# Editing a minibinder against ribulose-phosphate 3-epimerase

An arginine on a strand of the target marks this site, with a glutamate and a loop leucine nearby. The target is ribulose-phosphate 3-epimerase from Bacillota, and the binder is a 71-residue minibinder that meets it with its second and third helices.

Target sequence: MIRVSPSILAADILRLGEELDSVIGAGLLNVHVDIMDGRFVPNISYGVAMANAIRRYGQLRFDCHLMIEEPERQLADFVATGPELITVHQEATRHLHRVVHRIKELNVRVGVSLNPATPVSTLKDILPDLDTVLIMTVNPGFGGQKFIASTLNKISELRSFAASLNPTLEIQVDGGIDISTGRQCVEHGANHLVVGAAFFNSTSRHAFAAELKSL

Starting binder: MPELTERQRAVLRRARRHDDPKYRRTVRFYERRLARELAAGASDAGGQQDIEWLEEYVERFEEAQRARDGQ

Folding the sequences together gives this model.
Amino acid sequence: MIRVSPSILAADILRLGEELDSVIGAGLLNVHVDIMDGRFVPNISYGVAMANAIRRYGQLRFDCHLMIEEPERQLADFVATGPELITVHQEATRHLHRVVHRIKELNVRVGVSLNPATPVSTLKDILPDLDTVLIMTVNPGFGGQKFIASTLNKISELRSFAASLNPTLEIQVDGGIDISTGRQCVEHGANHLVVGAAFFNSTSRHAFAAELKSL
Amino acid sequence: MPELTERQRAVLRRARRHDDPKYRRTVRFYERRLARELAAGASDAGGQQDIEWLEEYVERFEEAQRARDGQ
């Protein structure tokens, strides 16, 4: 089964309530919240206030993708917003094992993301501890970028490692996902698609979501 | 406990058969979310999606156990 989560980075924040209604209207119950600090990535997005607003909306599940240098300092604040999953970047901390277990101690599902150039093999020894791995299919920091096809090999390599090390692992992808690139990601072993502009700019959000879920 | 459909009850019974700590943590997460939705009167779509995802998760865990036991 393929899970689909629109990234609210691509939503019109002046109309966020209507945008979230459209996610529900598309038959989706999950959104992806991109948190950028301007240090790990060159842009600043939003923080706990946005995640709390989605919590108050109340009809959607969300994950927090922390594109934050040294995310250790802010885990408790993001846990308090009520996400189903917190994802940190492997490249953002020298203490990945400690961070992963801290998130678990805070009773949230835990994910780790990799930038395009970071090898999947860096996760071998932490993979059994994870609920999700996010393979970035663009360089993080901006929406609307083109899909990096070479990352497909990382998805299949990760699924191969997971077969023995963590067979229930969810493999999420984010960046340049549409029907065509989403199909390629699923064929390589992804089962959670994060979609931005392709979803919010589609002529029928329901039909777009239904096609992605059928892959 | 909020009122559950027959399908939801069957999936939850299957999900509760294993004691692995990581597995149980994930199952409890979905159980709590399902209960919250039912108490709030949320649509069946959310509960159905969670049940489908939970079934897939349980099946993957059980397949991994069978593979290990077959060695």

All structures and effects on binding are computed, and none has been tested experimentally. Each round edits the baseline, meaning the best binder so far, and edits carry forward only when the variant becomes the new baseline.

## Round 1: F29M, A45W

The F29M/A45W mutant should bind the target less avidly than the baseline. Binder F29, on helix 2, rests against target E84, V108 and R109, while A45, on helix 3, grazes target L29. The variant cannot be placed reliably, and the effects of its edits cannot be separated.

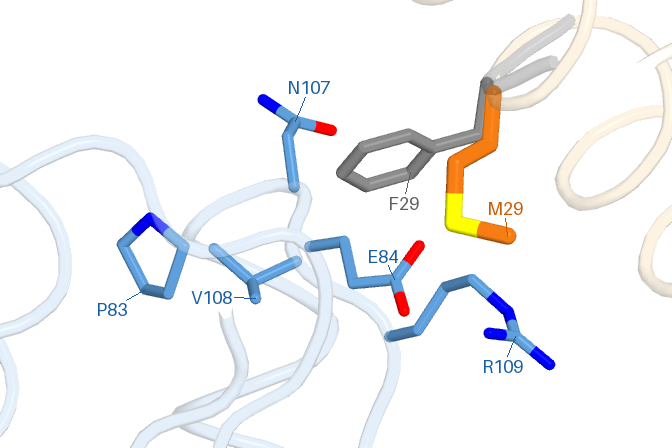
F29M overlaid on the earlier pose near target E84, V108 and R109, with the old side chain gray, the new one orange and target residues blue. In every panel, a dashed line is a polar contact in that particular model; only those that persist from model to model count as bonds in the text.

## Round 2: K22L, E52V, E56T

The predicted effect of K22L, E52V and E56T on binding is negative. In the baseline, K22 hydrogen-bonds to target T168, and both glutamates lie against target M1, with E56 bonding to its backbone. Losing these polar links may matter, but the variant's pose is too uncertain to tell.

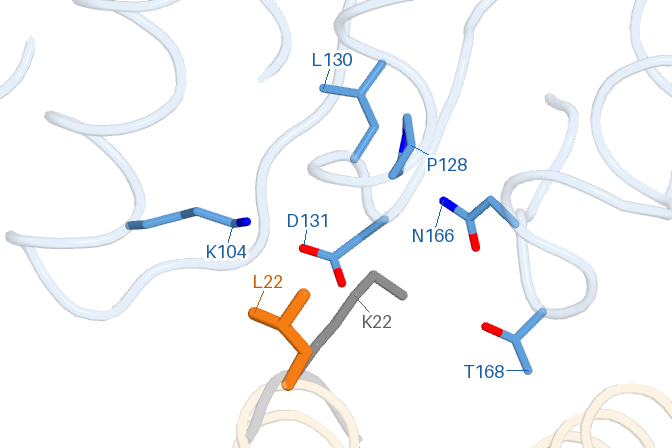
K22L overlaid on the earlier pose near target L130, D131 and T168.

## Round 3: R25P

R25P is modeled as an affinity-reducing change. Binder R25 leans on target K104, bonds to the V108 backbone and forms a salt bridge with D131. No dependable pose emerges with proline, which cannot supply those polar interactions and probably distorts helix 2.

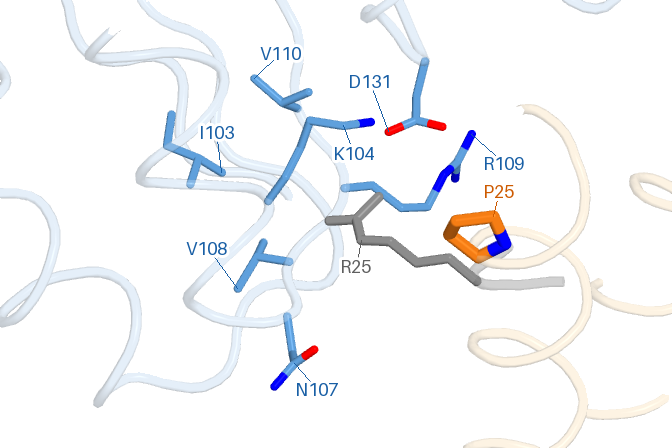
R25P near target K104, V108 and D131.

## Round 4: F29R

The binder bearing F29R is expected to engage the target less tightly than the baseline does. Its placement is unresolved. A flat, neutral ring plausibly suits the patch of target E84, V108 and R109 better than a flexible chain that brings positive charge toward R109.

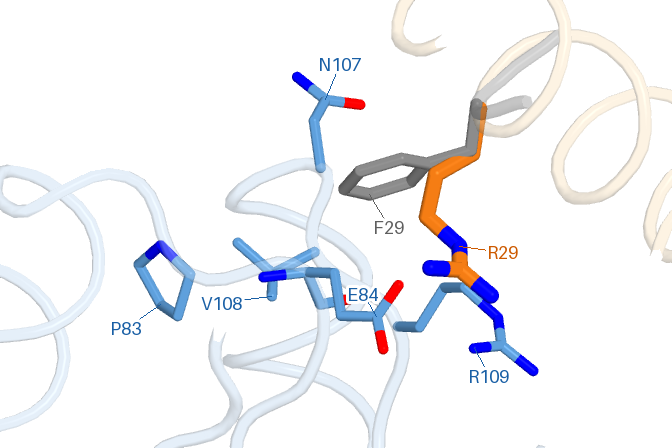
F29R overlaid on the earlier pose near target E84, V108 and R109.

## Round 5: G46M

Introduced into this binder, G46M is a large predicted improvement for binding. The helix 3 glycine only brushes target L29 and R61, whereas methionine settles against L29, Q59 and R61 and bonds to R61 through its own backbone. Binder Q49 also gains hydrogen bonds to target N30 and R61, and binder E56 a salt bridge to target R3. Methionine likely fills unused space and may steady the helix too. This variant becomes the baseline.

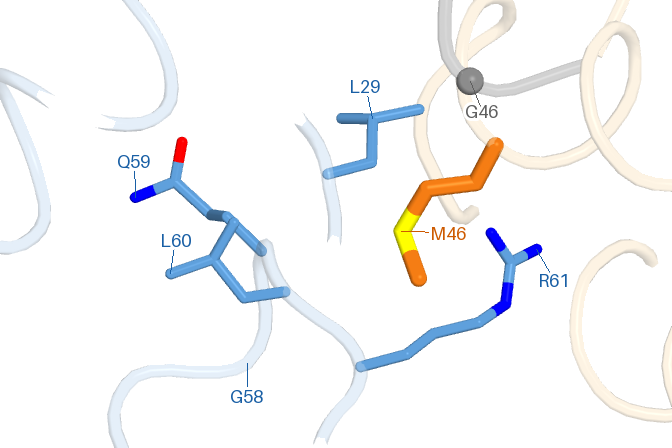
G46M near target L29, Q59 and R61.

## Round 6: K22T, R25E, M46H

Due to K22T, R25E and M46H, the modeled interaction is severely undermined. The edits replace the lightly engaged K22, the arginine bonded to the backbone of target K104, and the methionine against target L29. Without a trustworthy pose, the cost cannot be assigned to any one of them.

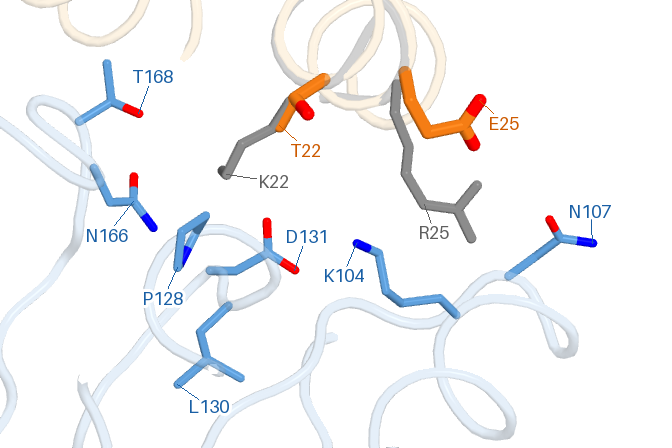
R25E and K22T overlaid on the earlier pose near target K104, D131 and T168.

## Round 7: W53Q, E56L

The W53Q/E56L mutant should bind far less avidly than the baseline. Tryptophan covers target R3 and N30, while glutamine scarcely reaches R3. Leucine touches target M1 but gives up the glutamate's bond to the M1 backbone and its salt bridge to R3. Both edits seem to loosen the hold on the target's N-terminus.

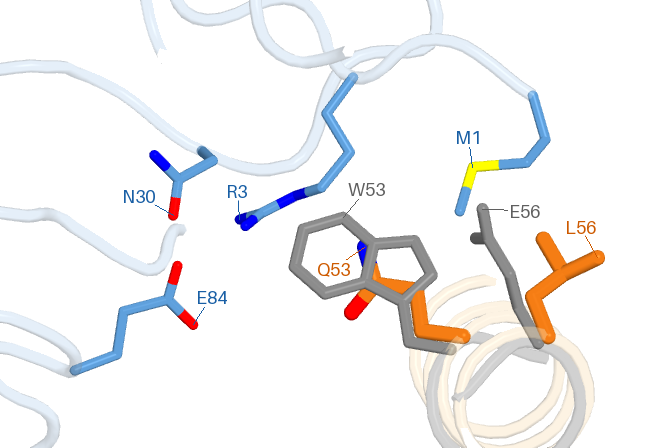
W53Q and E56L near target M1, R3 and N30.

## Round 8: T26S, A45I, R68N

The computed effect of T26S, A45I and R68N on binding is strongly negative. These binder positions make marginal contact at most, before and after, so their own contacts do not explain it. Elsewhere, binder Q49 and W53 lose target N30, and E56 loses its bridge to target R3, suggesting a shifted helix 3.

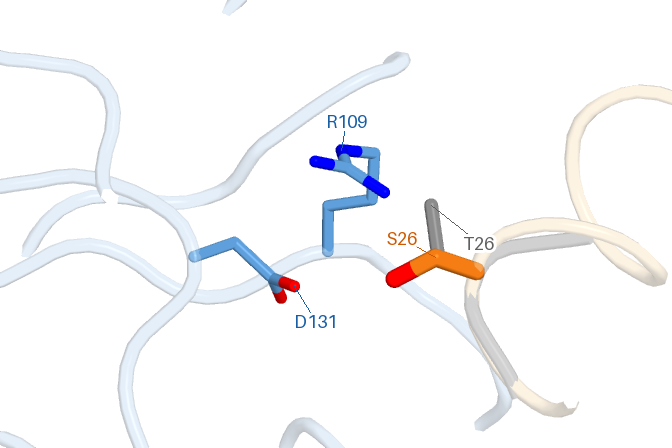
T26S near target R109 and D131.

## Round 9: F29S, A45L, R60L

Together, F29S, A45L and R60L are predicted to reduce affinity sharply. Serine keeps only a trace of the ring's contact with target R109 and none with E84. Binder L60 skims target T168, where arginine lay snugly, and L45 stays peripheral. Lost packing on both helices is the likely cause.

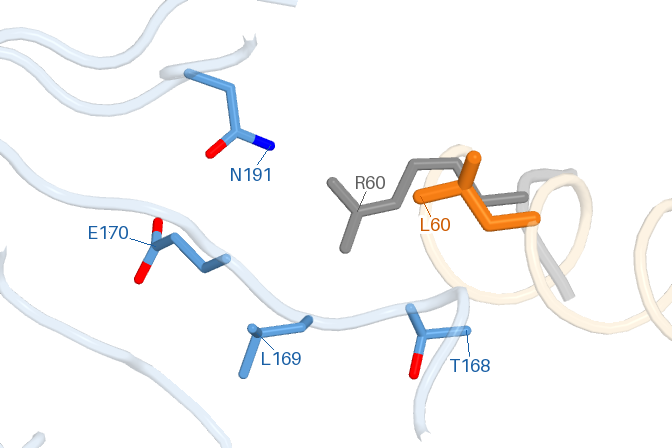
R60L near target T168 and E170.

## Round 10: Q49E, W53F, R60M

The binder bearing Q49E, W53F and R60M is expected to engage the target much less tightly than the baseline does. Binder E49 trades hydrogen bonds with target N30 and R61 for a salt bridge to R61. The smaller ring at 53 meets target M1 and R3 but misses N30, while M60 retains target T168. Leaving N30 may contribute, as may the loss of binder E56's salt bridge.

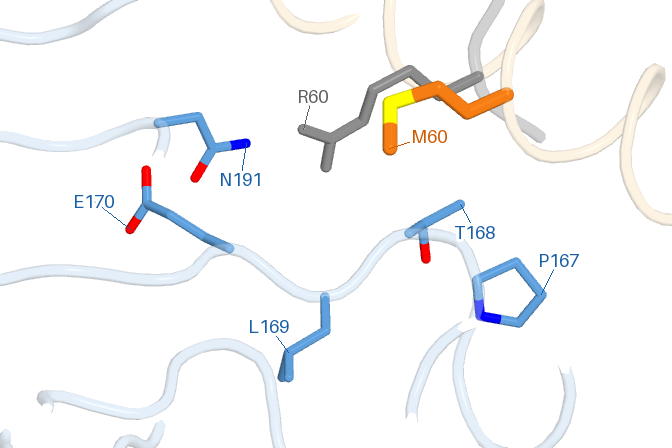
R60M near target P167, T168 and E170.

## Round 11: F29N, Q49D, E56K

F29N, Q49D and E56K are a major predicted setback for binding. Asparagine loses the ring's packing, and lysine forfeits the links to the target's M1 backbone and R3. Binder D49 forms salt bridges with target R3 and R61, which apparently cannot compensate.

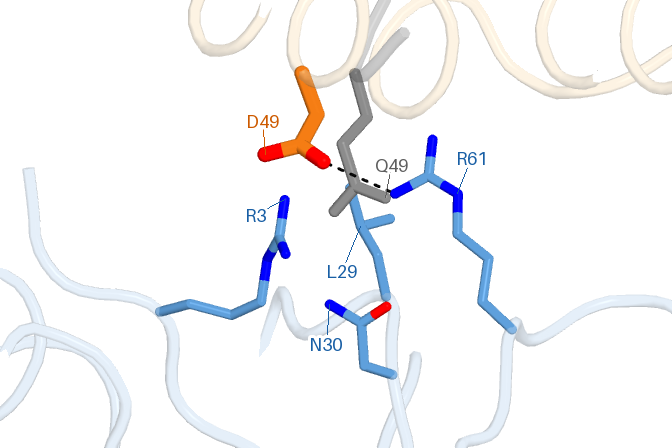
Q49D near target R3, L29, N30 and R61.

## Round 12: G47I, E56D

Due to G47I and E56D, the modeled interaction is reinforced. Position 47 has no lasting target contact either way, and the shorter aspartate rests on target M1 without the glutamate's polar bonds, so neither offers a direct explanation. Binder M46 now also reaches target L60, perhaps because replacing the adjacent glycine firms up helix 3. Both edits enter the baseline.

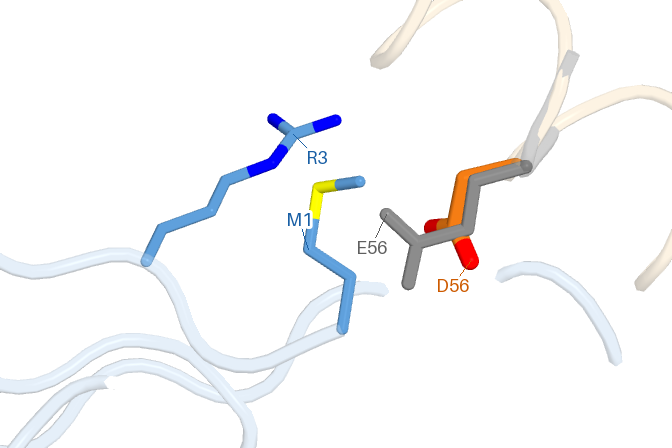
E56D near target M1 and R3.

## Round 13: Y30E, E52M, W53Q

The Y30E/E52M/W53Q mutant should bind much less avidly than the baseline. Binder E30 gains a salt bridge to target R109, and M52 and Q53 both meet target M1. However, tryptophan's cover over target R3 and N30 disappears, along with binder Q49's bond to target R61. These losses presumably outweigh the gains.

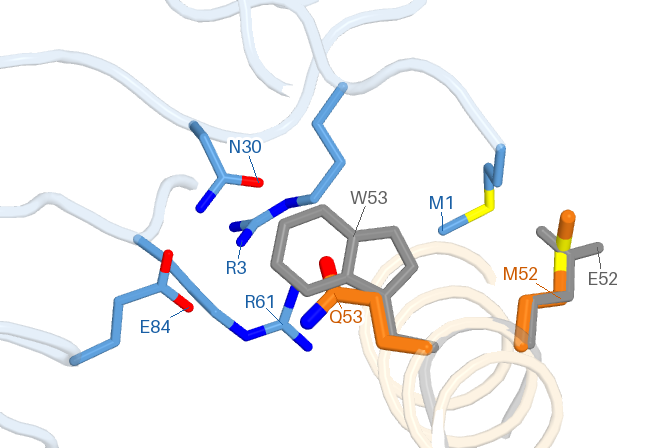
W53Q and E52M near target M1, R3 and N30.

## Round 14: F29K

The predicted effect of F29K on binding is strongly negative. Phenylalanine lies across target E84 and R109, whereas lysine finds no stable partner, and binder R25 loses its packing against target K104. As with arginine, a positive charge seems a poor substitute for the ring, even with a glutamate nearby.

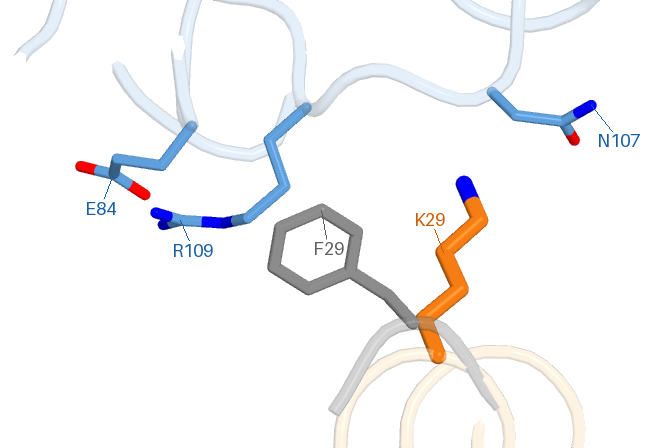
F29K near target E84, N107 and R109.

## Round 15: D56W

D56W is computed to be an affinity-reducing change. Tryptophan keeps the contact with target M1 and extends to T168 and E170. Meanwhile, binder F29, M46 and W53 lose target E84, L60 and N30, respectively. The bulky ring may win its local contacts by displacing the rest of the interface.

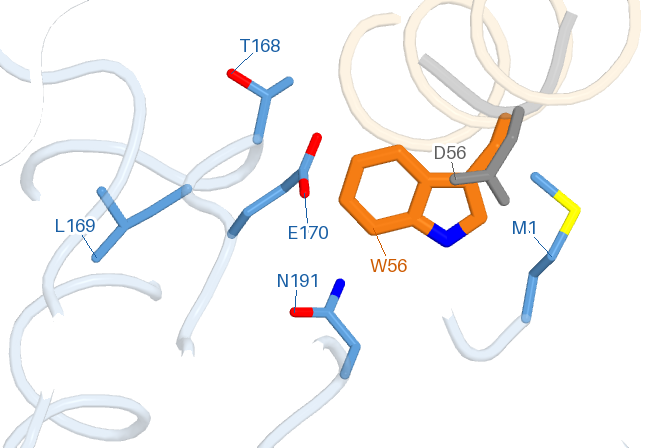
D56W near target M1, T168 and E170.

## Round 16: K22M, E37D, D50E

The binder bearing K22M, E37D and D50E is predicted to engage the target less tightly than the baseline does. Methionine sits against target L130 and D131, where lysine had only glancing contacts nearby, and both acids still pair with target R61. Yet binder M46 and Q49 lose their hydrogen bonds to the target, so the altered acid lengths may disturb the network around R61.

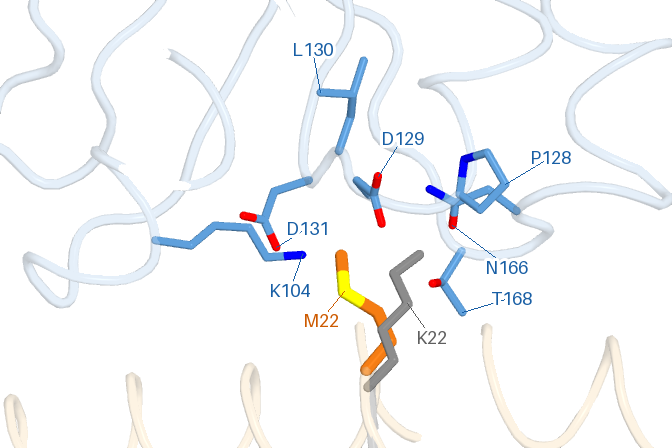
K22M near target L130 and D131.

## Round 17: M46F, W53I

Introduced together, M46F and W53I are roughly neutral for predicted binding. Phenylalanine reproduces methionine's contacts with target L29, Q59, L60 and R61. Isoleucine only grazes target M1 and R3, giving up tryptophan's packing, while binder T26 gains a hydrogen bond to target R109. Gains and losses may cancel, and the baseline stays unchanged.

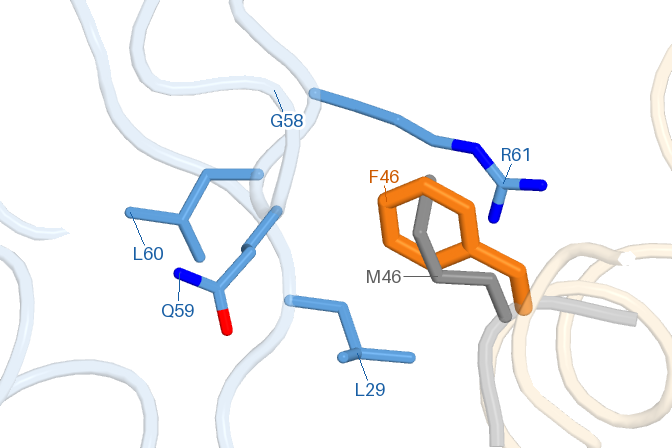
M46F near target L29, Q59, L60 and R61.

## Round 18: P2R, A40R, D50R

Due to P2R, A40R and D50R, the interaction is expected to be reinforced. Binder R40 bonds to the backbone of target G58, where alanine made no contact, while position 2 stays off the interface. Binder R50 exchanges aspartate's salt bridge with target R61 for one with E84, and lies against R61 despite their like charges, as flat arginine groups can. Binder R33 leaves target R61 and bonds to the P83 backbone. No edit can be credited alone, and all three carry forward.

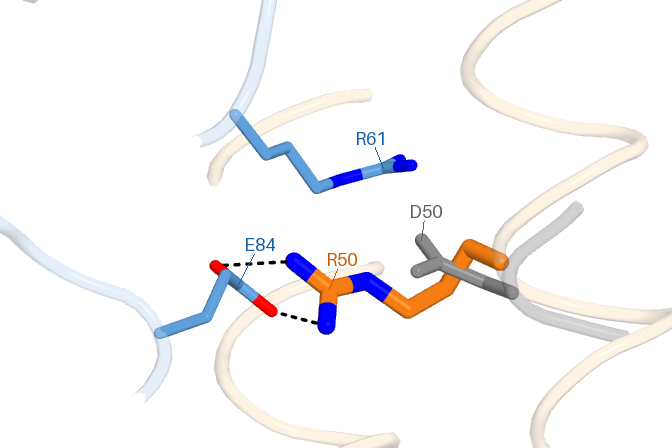
D50R near target R61 and E84.

## The resulting design

The best design overall carries P2R, A40R, G46M, G47I, D50R and E56D. It is predicted to bind far better than the start, and its interface is modeled with confidence.

Final binder: MRELTERQRAVLRRARRHDDPKYRRTVRFYERRLARELARGASDAMIQQRIEWLEDYVERFEEAQRARDGQ

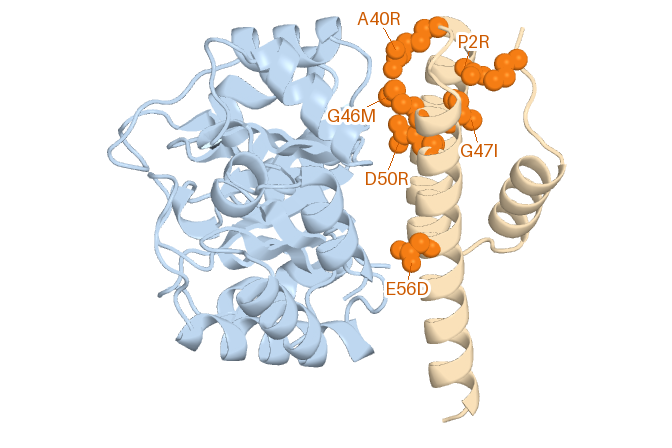
The final complex, with the target pale blue, the binder pale orange and side chains that differ from the start as orange spheres.

## What this target wants

The predictions favor a large hydrophobic side chain at binder position 46, against target L29 and the stretch from Q59 to R61. Methionine has the clearest support, and phenylalanine makes the same contacts. They also favor phenylalanine at 29, across target E84 and R109, and keeping arginine at 25 beside target K104.

Other preferences rest largely on combined edits and are less certain. Glutamine at 49 supplies hydrogen bonds to target N30 and R61. Tryptophan at 53 covers target R3 and N30, although isoleucine is tolerated alongside M46F. An acid suits 56, where the final aspartate bonds to the target's M1 backbone and pairs with R3. Arginines at 40, 50 and 60 reach target G58, E84 and T168, respectively.

The models disfavor proline at 25, positive charge at 29 and a bulky ring at 56. An added salt bridge or extra local contact tends not to help predicted binding when it costs the packing at 29 and 46 or the hydrogen bonds around target N30 and R61.